# Editing a nanobody against an IPExxxVDY family protein

The target is an IPExxxVDY family protein from a Cytophagales bacterium.

Target sequence, possibly a single domain: MQYRSFTSMVKRSKLQIDYEYDFRVVGLIAAIKEYKLAWALNKQLHWRFIKEADHVLDFKADQRLVISHFAYLREHTGFRLLKNRAVEHTGQSRPFLIPERKNYDYWLLVYGDPLPSEFTALLEDLNHINWIQYCKEEPLEDLRSKDNLII

Starting nanobody, numbered sequentially along the chain: QVQLQESGGGLVQAGGSLRLSCTTSGLTSSIKAISWFRQAPGEEREFVGAIYWTTGTTDYADSVKGRFTISRDNAKNTFYLQMNSLKTEDTAVYYCAASRNSLGISRIDLDYWGQGTQVTVSS

This is the structural model for those sequences.
Amino acid sequence: MQYRSFTSMVKRSKLQIDYEYDFRVVGLIAAIKEYKLAWALNKQLHWRFIKEADHVLDFKADQRLVISHFAYLREHTGFRLLKNRAVEHTGQSRPFLIPERKNYDYWLLVYGDPLPSEFTALLEDLNHINWIQYCKEEPLEDLRSKDNLII
Amino acid sequence: QVQLQESGGGLVQAGGSLRLSCTTSGLTSSIKAISWFRQAPGEEREFVGAIYWTTGTTDYADSVKGRFTISRDNAKNTFYLQMNSLKTEDTAVYYCAASRNSLGISRIDLDYWGQGTQVTVSS
Repeated sequence: MQYRSFTSMVKRSKLQIDYEYDFRVVGLIAAIKEYKLAWALNKQLHWRFIKEADHVLDFKADQRLVISHFAYLREHTGFRLLKNRAVEHTGQSRPFLIPERKNYDYWLLVYGDPLPSEFTALLEDLNHINWIQYCKEEPLEDLRSKDNLII
Repeated sequence: QVQLQESGGGLVQAGGSLRLSCTTSGLTSSIKAISWFRQAPGEEREFVGAIYWTTGTTDYADSVKGRFTISRDNAKNTFYLQMNSLKTEDTAVYYCAASRNSLGISRIDLDYWGQGTQVTVSS
């Protein structure tokens, strides 16, 4: 999975309309720092989130979006945790990864084509984490900015 | 650490039934699901079915749905795979596996695996 960032930049900037969305996405409302949320997920769900390089998106007119990013990737399944509000280095006018959903603090990307029962159980597990006040799957077709989630 | 041990495998004629057991031991408080997989010679391991530890909800591969049933005992440390209407294509080594994650119970990247038990279905 190590080559997605370059591929996603190319796909977003050109005439390619066939993006591969091999994940589902859950919006999280959790008013805590990303490292504390990652820690809570690791402790309560026995995940192994590790801080990754920030997710960087370059847009026209010298606009840049820098998003804090954790990953827990296995051979066939995995998760990425992305902060919705950009880190302090985005002095341009793009403060959000998904601007049409500013109410979410984080996005959890879910890989591995889960069974319906697996996804339901995941949402239930997330809902029982004290720091997560709300979680909901957002259908990718409902997100205009969904290409920003491609790493 | 969680240990898993399968038992109950053997030789059975097509159309017959067999019940496999998976006994769990060790630090099981973190287990979310028990899954059954099988592997025929020269093939990759394939998902058979799973049961969630807390709720008892089950899922099955399409190839075994309606014929196989997963259950657990009252002490909640032994899980069963009841296999009915067996076919020769069900011949395989059967594995139980445990996951600490709600995701991936149908995938081979689970946390703990048993050693397997052979099931042979003759015509």

All structures and binding effects described here are computed predictions, not measurements.

## Step 1: S30I

S30I is predicted to weaken binding to the target. In CDR1, S30 rests against target H46. Isoleucine replaces its small hydroxyl-bearing side chain with a branched hydrocarbon, but the variant cannot be placed reliably on the target, so contacts offer no explanation. The starting design remains the baseline.

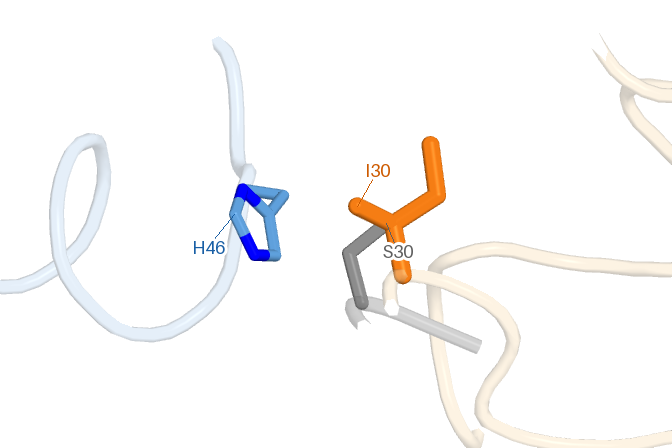
Binder edit S30I beside target H46, with the old side chain gray, the new one orange and target residues blue. Dashes in these pictures mark polar contacts in a single prediction; a bond that most other predictions lack is treated as absent in the text.

## Step 2: Y52T, D59F, G104H

Together, Y52T, D59F and G104H decrease the binder's predicted affinity. In CDR2, Y52 hydrogen-bonds to the backbone of target S117 and E118, while D59 bonds to S117. The backbone of CDR3 residue G104 bonds to target E118. Threonine lacks tyrosine's reach, phenylalanine has no polar group, and histidine needs far more room than glycine. Any of these could matter, but no dependable pose emerges. The baseline stays.

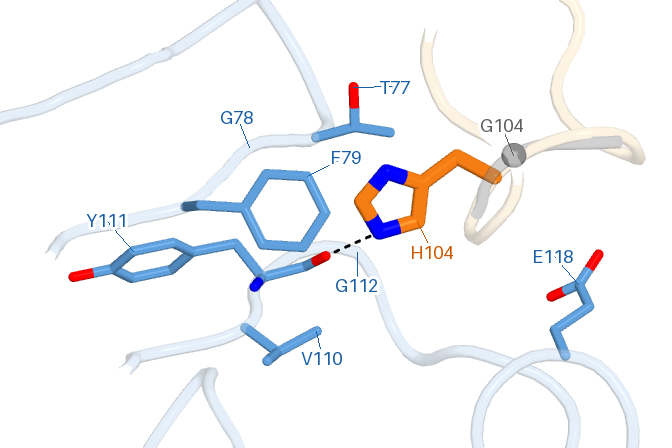
G104H among target T77, F79, V110 and E118.

## Step 3: K32T, L103I

The K32T and L103I variant, modelled with the target, is seemingly a weaker binder. K32 in CDR1 forms a salt bridge with target D125, which neutral threonine cannot reproduce. L103 in CDR3 nestles against target T77, F79, V110 and P114, and isoleucine keeps its hydrophobic character. With the variant's placement uncertain, neither edit can be singled out, and both are dropped.

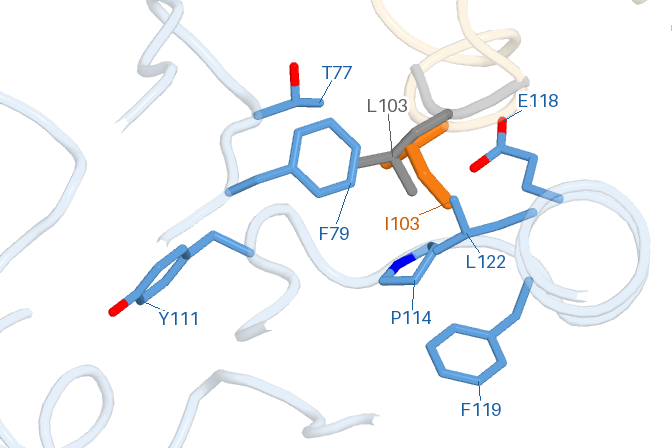
L103I surrounded by target T77, F79, P114 and L122.

## Step 4: S30T, S102R, R107K, I108V

Introduce S30T, S102R, R107K and I108V, and you get a predicted decline in binding. S30 touches target H46. In CDR3, S102 hydrogen-bonds to target D125, R107 bonds to the backbone of target G112, and I108 leans on target H76. Arginine is much bulkier than serine, and lysine has fewer hydrogen-bond donors than arginine. No reliable complex shows whether either matters, and the baseline is unchanged.

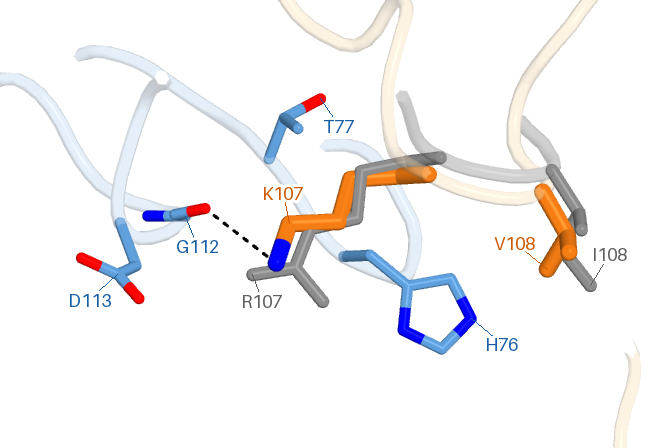
R107K and I108V near target H76, T77, G112 and D113.

## Step 5: Y52R, I108L, L110M

There is reason to expect that Y52R, I108L and L110M make binding weaker. The aromatic Y52, which lies against target S117 and A121, becomes flexible and charged. The other edits are milder: I108 contacts target H76, and L110 only grazes target R74. Losing the ring is a plausible cost, though the new pose is too uncertain to confirm it. None is kept.

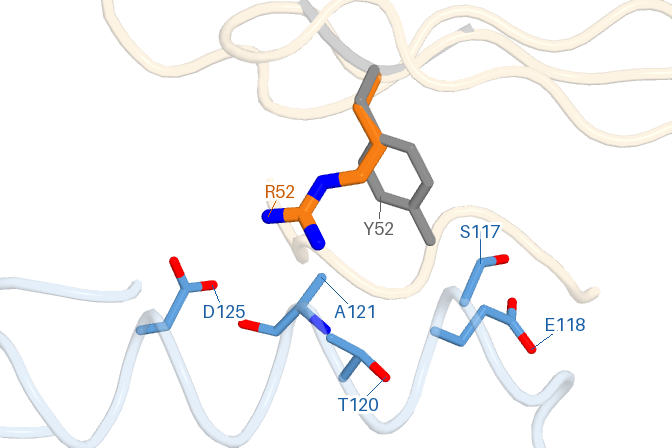
Y52R, laid onto the earlier design's pose, near target S117, E118, A121 and D125.

## Step 6: I105V

I105V strengthens predicted binding. This CDR3 residue loses one carbon but keeps both its backbone hydrogen bond and its packing with target E118. Elsewhere, binder T54 gains a bond to target D125 and T55 meets target A121, while K32 loses its salt bridge and Y52 trades its hydrogen bonds for packing on E118. The smaller side chain may let the loops settle differently. This variant becomes the baseline.

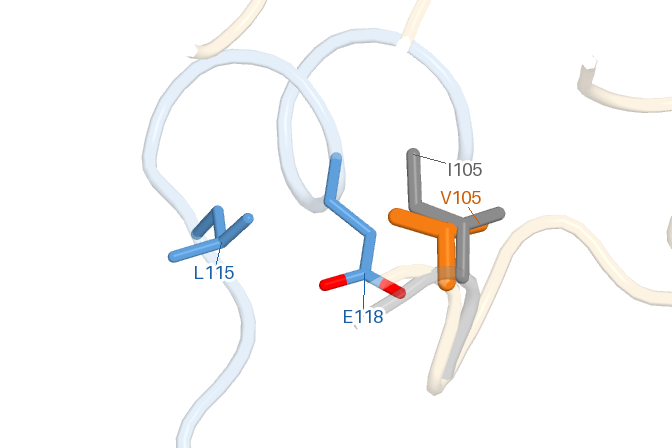
I105V beside target L115 and E118.

## Step 7: S30Y, K32M, S102G

Within the binder, S30Y, K32M and S102G sharply decrease predicted affinity. Tyrosine adds a large ring where S30 meets target H46. Methionine removes the charge of K32, now only loosely associated with the target, and glycine removes the hydroxyl of S102, which bonds to target D125. No trustworthy pose separates these effects, so the baseline stands.

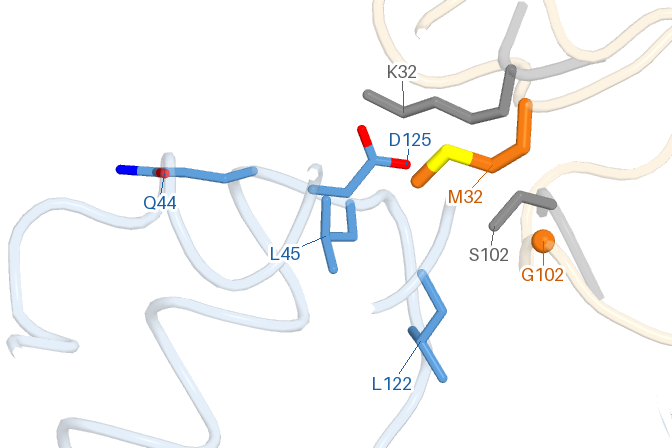
K32M and S102G near target Q44, L45, L122 and D125.

## Step 8: K32R, D109E

Modelled in complex, the K32R and D109E variant appears to be a stronger binder. Where K32 only skimmed the surface, R32 hydrogen-bonds to the backbone of target Q44, plausibly through arginine's longer reach. In CDR3, position 109 loses its backbone bond to target R74, and the new glutamate sits near the similarly charged target E75. That looks unfavorable, so the contacts explain the gain only partly. Both edits carry forward.

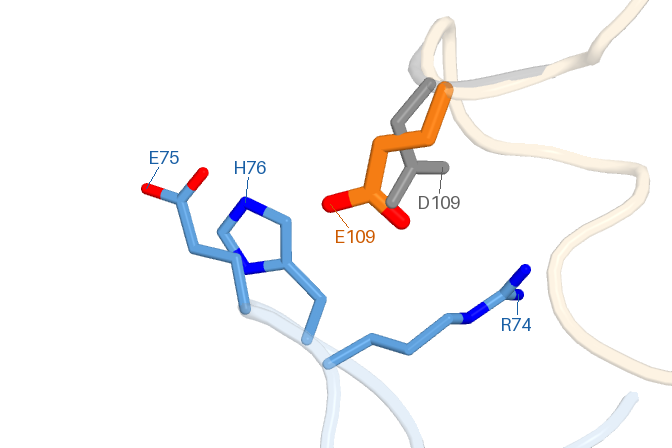
D109E alongside target R74, E75 and H76.

## Step 9: S30I, T54S, N101T

Introduce S30I, T54S and N101T, and the prediction is improved binding. I30 extends its packing from target H46 to L45. S54 preserves threonine's contacts with target E124 and D125. In CDR3, T101 gives up asparagine's bond to target Y72, bonds to R74 instead, and packs against W47 and F79. Threonine's hydroxyl and methyl group may suit this mixed polar and aromatic patch.

Binder R100 also gains bonds to target H46 and W47, while R32 loses its bond to Q44. All three edits enter the baseline. S30I scored worse alone in step 1, so either its effect depends on context or its companions outweigh it.

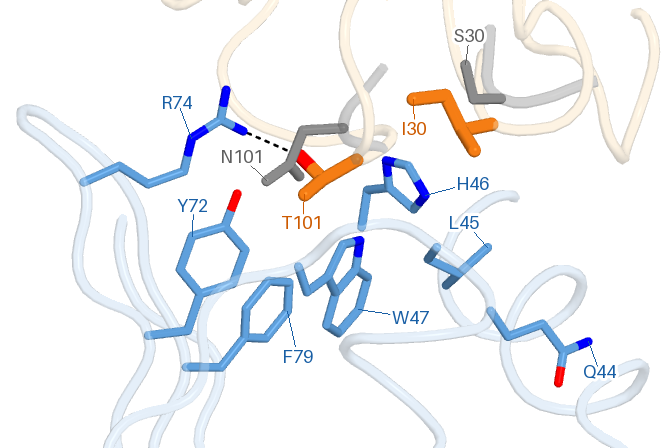
N101T and S30I near target L45, H46, W47, Y72, R74 and F79.

## Step 10: E109Q

E109Q is expected to make binding much weaker. In the current baseline, E109 hydrogen-bonds to the backbone of target E75, H76 and T77, and to the T77 side chain. Glutamine is about the same size, yet loses all these bonds and merely rests against E75 and H76. This lone edit suggests that the target loop prefers a carboxylate, whose oxygens both accept hydrogen bonds. E109 stays.

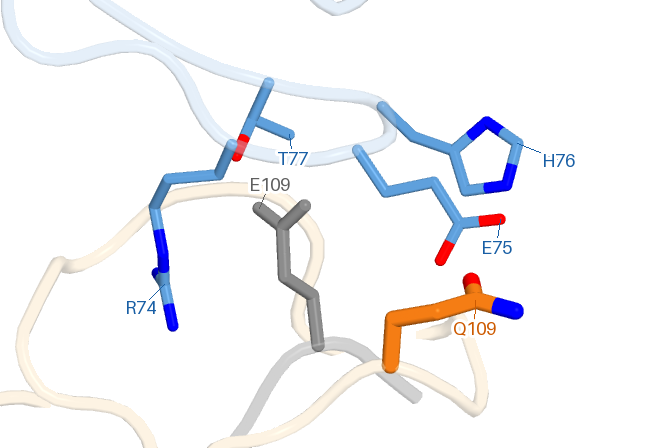
E109Q at the target loop spanning R74, E75, H76 and T77.

## Step 11: D59G, S99F

D59G and S99F greatly weaken predicted binding. Glycine removes the side chain with which D59 hydrogen-bonds to target S117. Phenylalanine adds bulk in CDR3, where S99 has only marginal contact with target R74. The model finds no convincing arrangement, leaving the cause unresolved and the baseline intact.

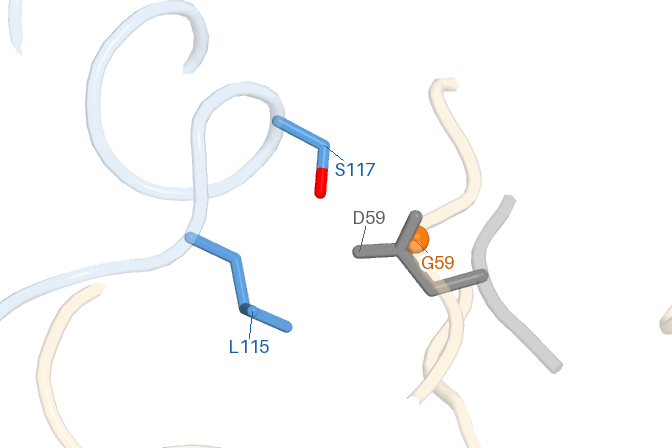
D59G near target L115 and S117.

## Step 12: S54D, R100W, T101N, E109D

The combination of S54D, R100W, T101N and E109D markedly decreases computed affinity. D54 replaces a hydrogen bond to target D125 with a close approach of negative charges. W100 packs against target H46 and R48 but loses the bonds to H46 and W47. N101 scarcely reaches the aromatic patch that threonine occupied. The shorter D109 still bonds to target R74 and H76, but no longer to E75 or T77. Several losses could contribute, and no edit is retained.

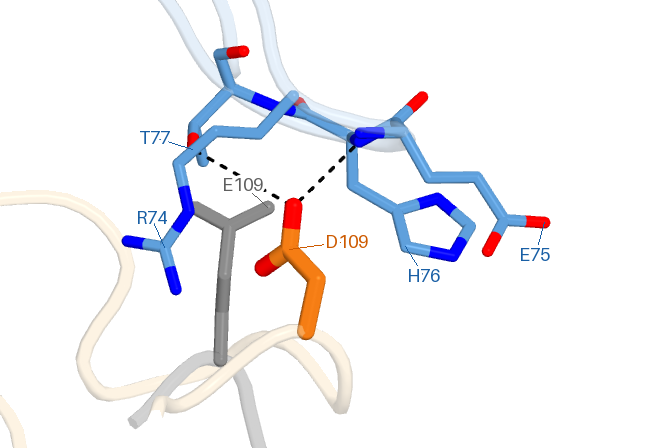
E109D beside target R74, E75, H76 and T77.

## Step 13: L27N, T55V, R107L

The modelled L27N, T55V and R107L variant is seemingly a far weaker binder. In CDR1, N27 largely gives up leucine's contact with target H46. V55 keeps target A121 and E124 but loses T120. L107 still touches target H76, yet lacks arginine's bond to the G112 backbone and its salt bridge with D113. Those polar losses are a likely contributor, though untested alone. The baseline holds.

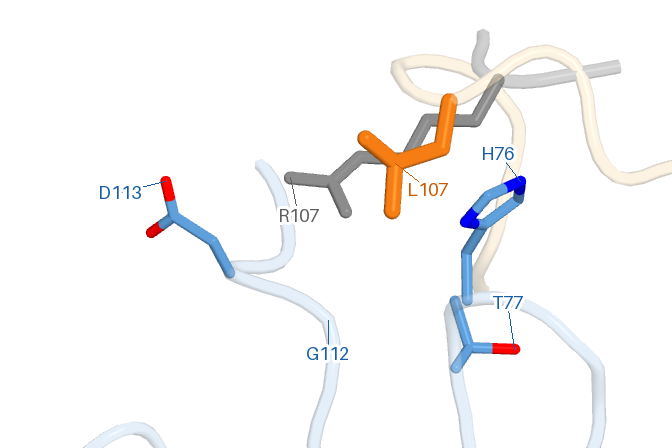
R107L near target H76, T77, G112 and D113.

## Step 14: S102D, R107S, E109D, L110K

Introduce S102D, R107S, E109D and L110K, and predicted binding falls steeply. D102 loses serine's bonds to the backbone of target E118 and L122 and brings a negative charge near D125. S107 no longer engages target G112 or D113. D109 again misses target T77, and K110 only brushes target R74. Charge repulsion and shorter reach may both contribute. All four are discarded.

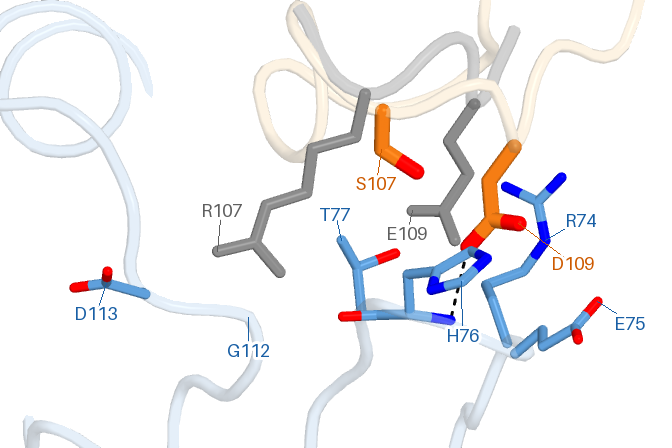
E109D and R107S near target R74 through T77, G112 and D113.

## Step 15: W53S, R100L, L103I, S106A

There is reason to expect that W53S, R100L, L103I and S106A make binding stronger. Position 53 in CDR2 has no stable target contact before or after. L100 loses arginine's contacts with target H46 but keeps the backbone bond to W47 and removes a positive charge near R48. I103 retains target T77, F79, E118 and L122 while adding V110 and P114, suggesting a fuller hydrophobic fit. A106 in CDR3 gains packing and a backbone bond with target Y3, where serine made little contact.

The gain belongs to the set, which becomes the baseline. L103I also appeared in the weaker variant of step 3, so it does not guarantee improvement.

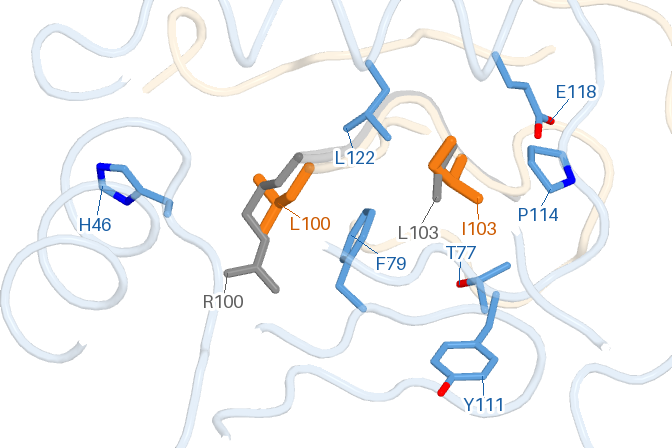
L103I and R100L with target H46, T77, F79, P114, E118 and L122.

## Step 16: R32V, Y52I, I103M

R32V, Y52I and I103M severely weaken predicted binding. Valine cannot keep the salt bridge that R32 now makes with target D125. Isoleucine removes the Y52 ring from target S117, E118 and A121, and methionine puts a flexible chain in the pocket that I103 fills. Without a credible pose, their shares of the loss are unknown. The baseline is kept.

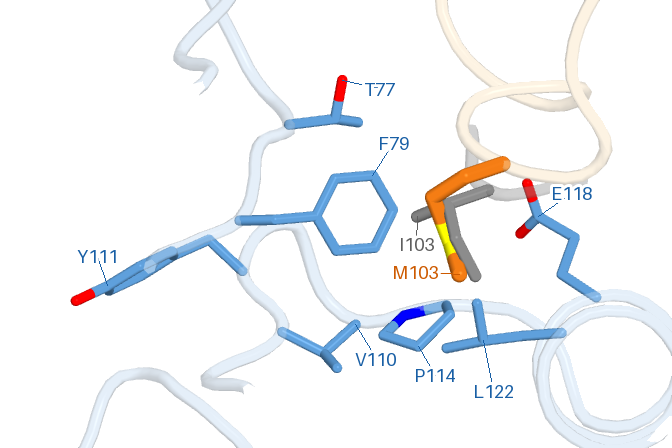
I103M among target T77, F79, V110, P114, E118 and L122.

## What the predictions favor

The best design is the baseline from step 15, predicted to bind far better than the start, with a confidently modelled interface. It carries S30I, K32R, W53S, T54S, R100L, N101T, L103I, I105V, S106A and D109E.

Final sequence: QVQLQESGGGLVQAGGSLRLSCTTSGLTSIIRAISWFRQAPGEEREFVGAIYSSTGTTDYADSVKGRFTISRDNAKNTFYLQMNSLKTEDTAVYYCAASLTSIGVARIELDYWGQGTQVTVSS

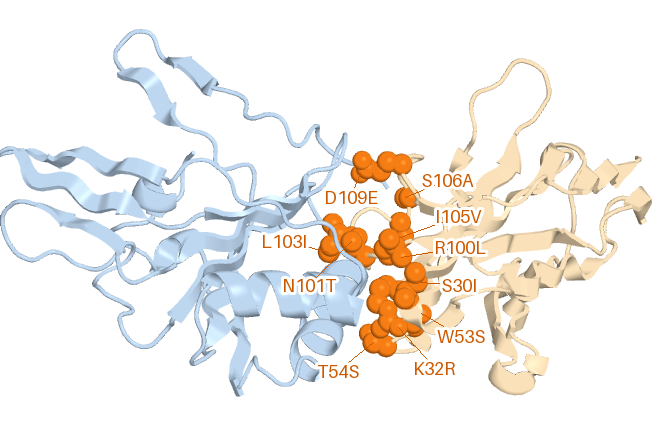
The final complex, with the target pale blue, the binder pale orange and side chains that differ from the start as orange spheres.

The predictions favor an interface carried mainly by CDR3. A branched hydrophobic residue at binder position 103 fills the pocket around target F79, V110, P114 and L122, with T101 against W47, Y72 and F79. The backbones of G104 and V105 bond to target E118. Binder E109 anchors the target loop from R74 to T77, supported by R107 reaching G112 and D111 pairing with R74. Single edits support glutamate over glutamine at 109 and valine over isoleucine at 105; most other preferences are inferred from combinations.

Along the target helix from S117 to D125, the models favor an aromatic ring at binder position 52, small hydroxyl-bearing residues at 54 and 102, aspartate at 59 and a positive charge at 32. They argue against acidic side chains near target D125 and against neutralizing binder E109. Replacing binder Y52, D59, S102 or R107 also looks risky, since every combination that did so has weaker predicted binding.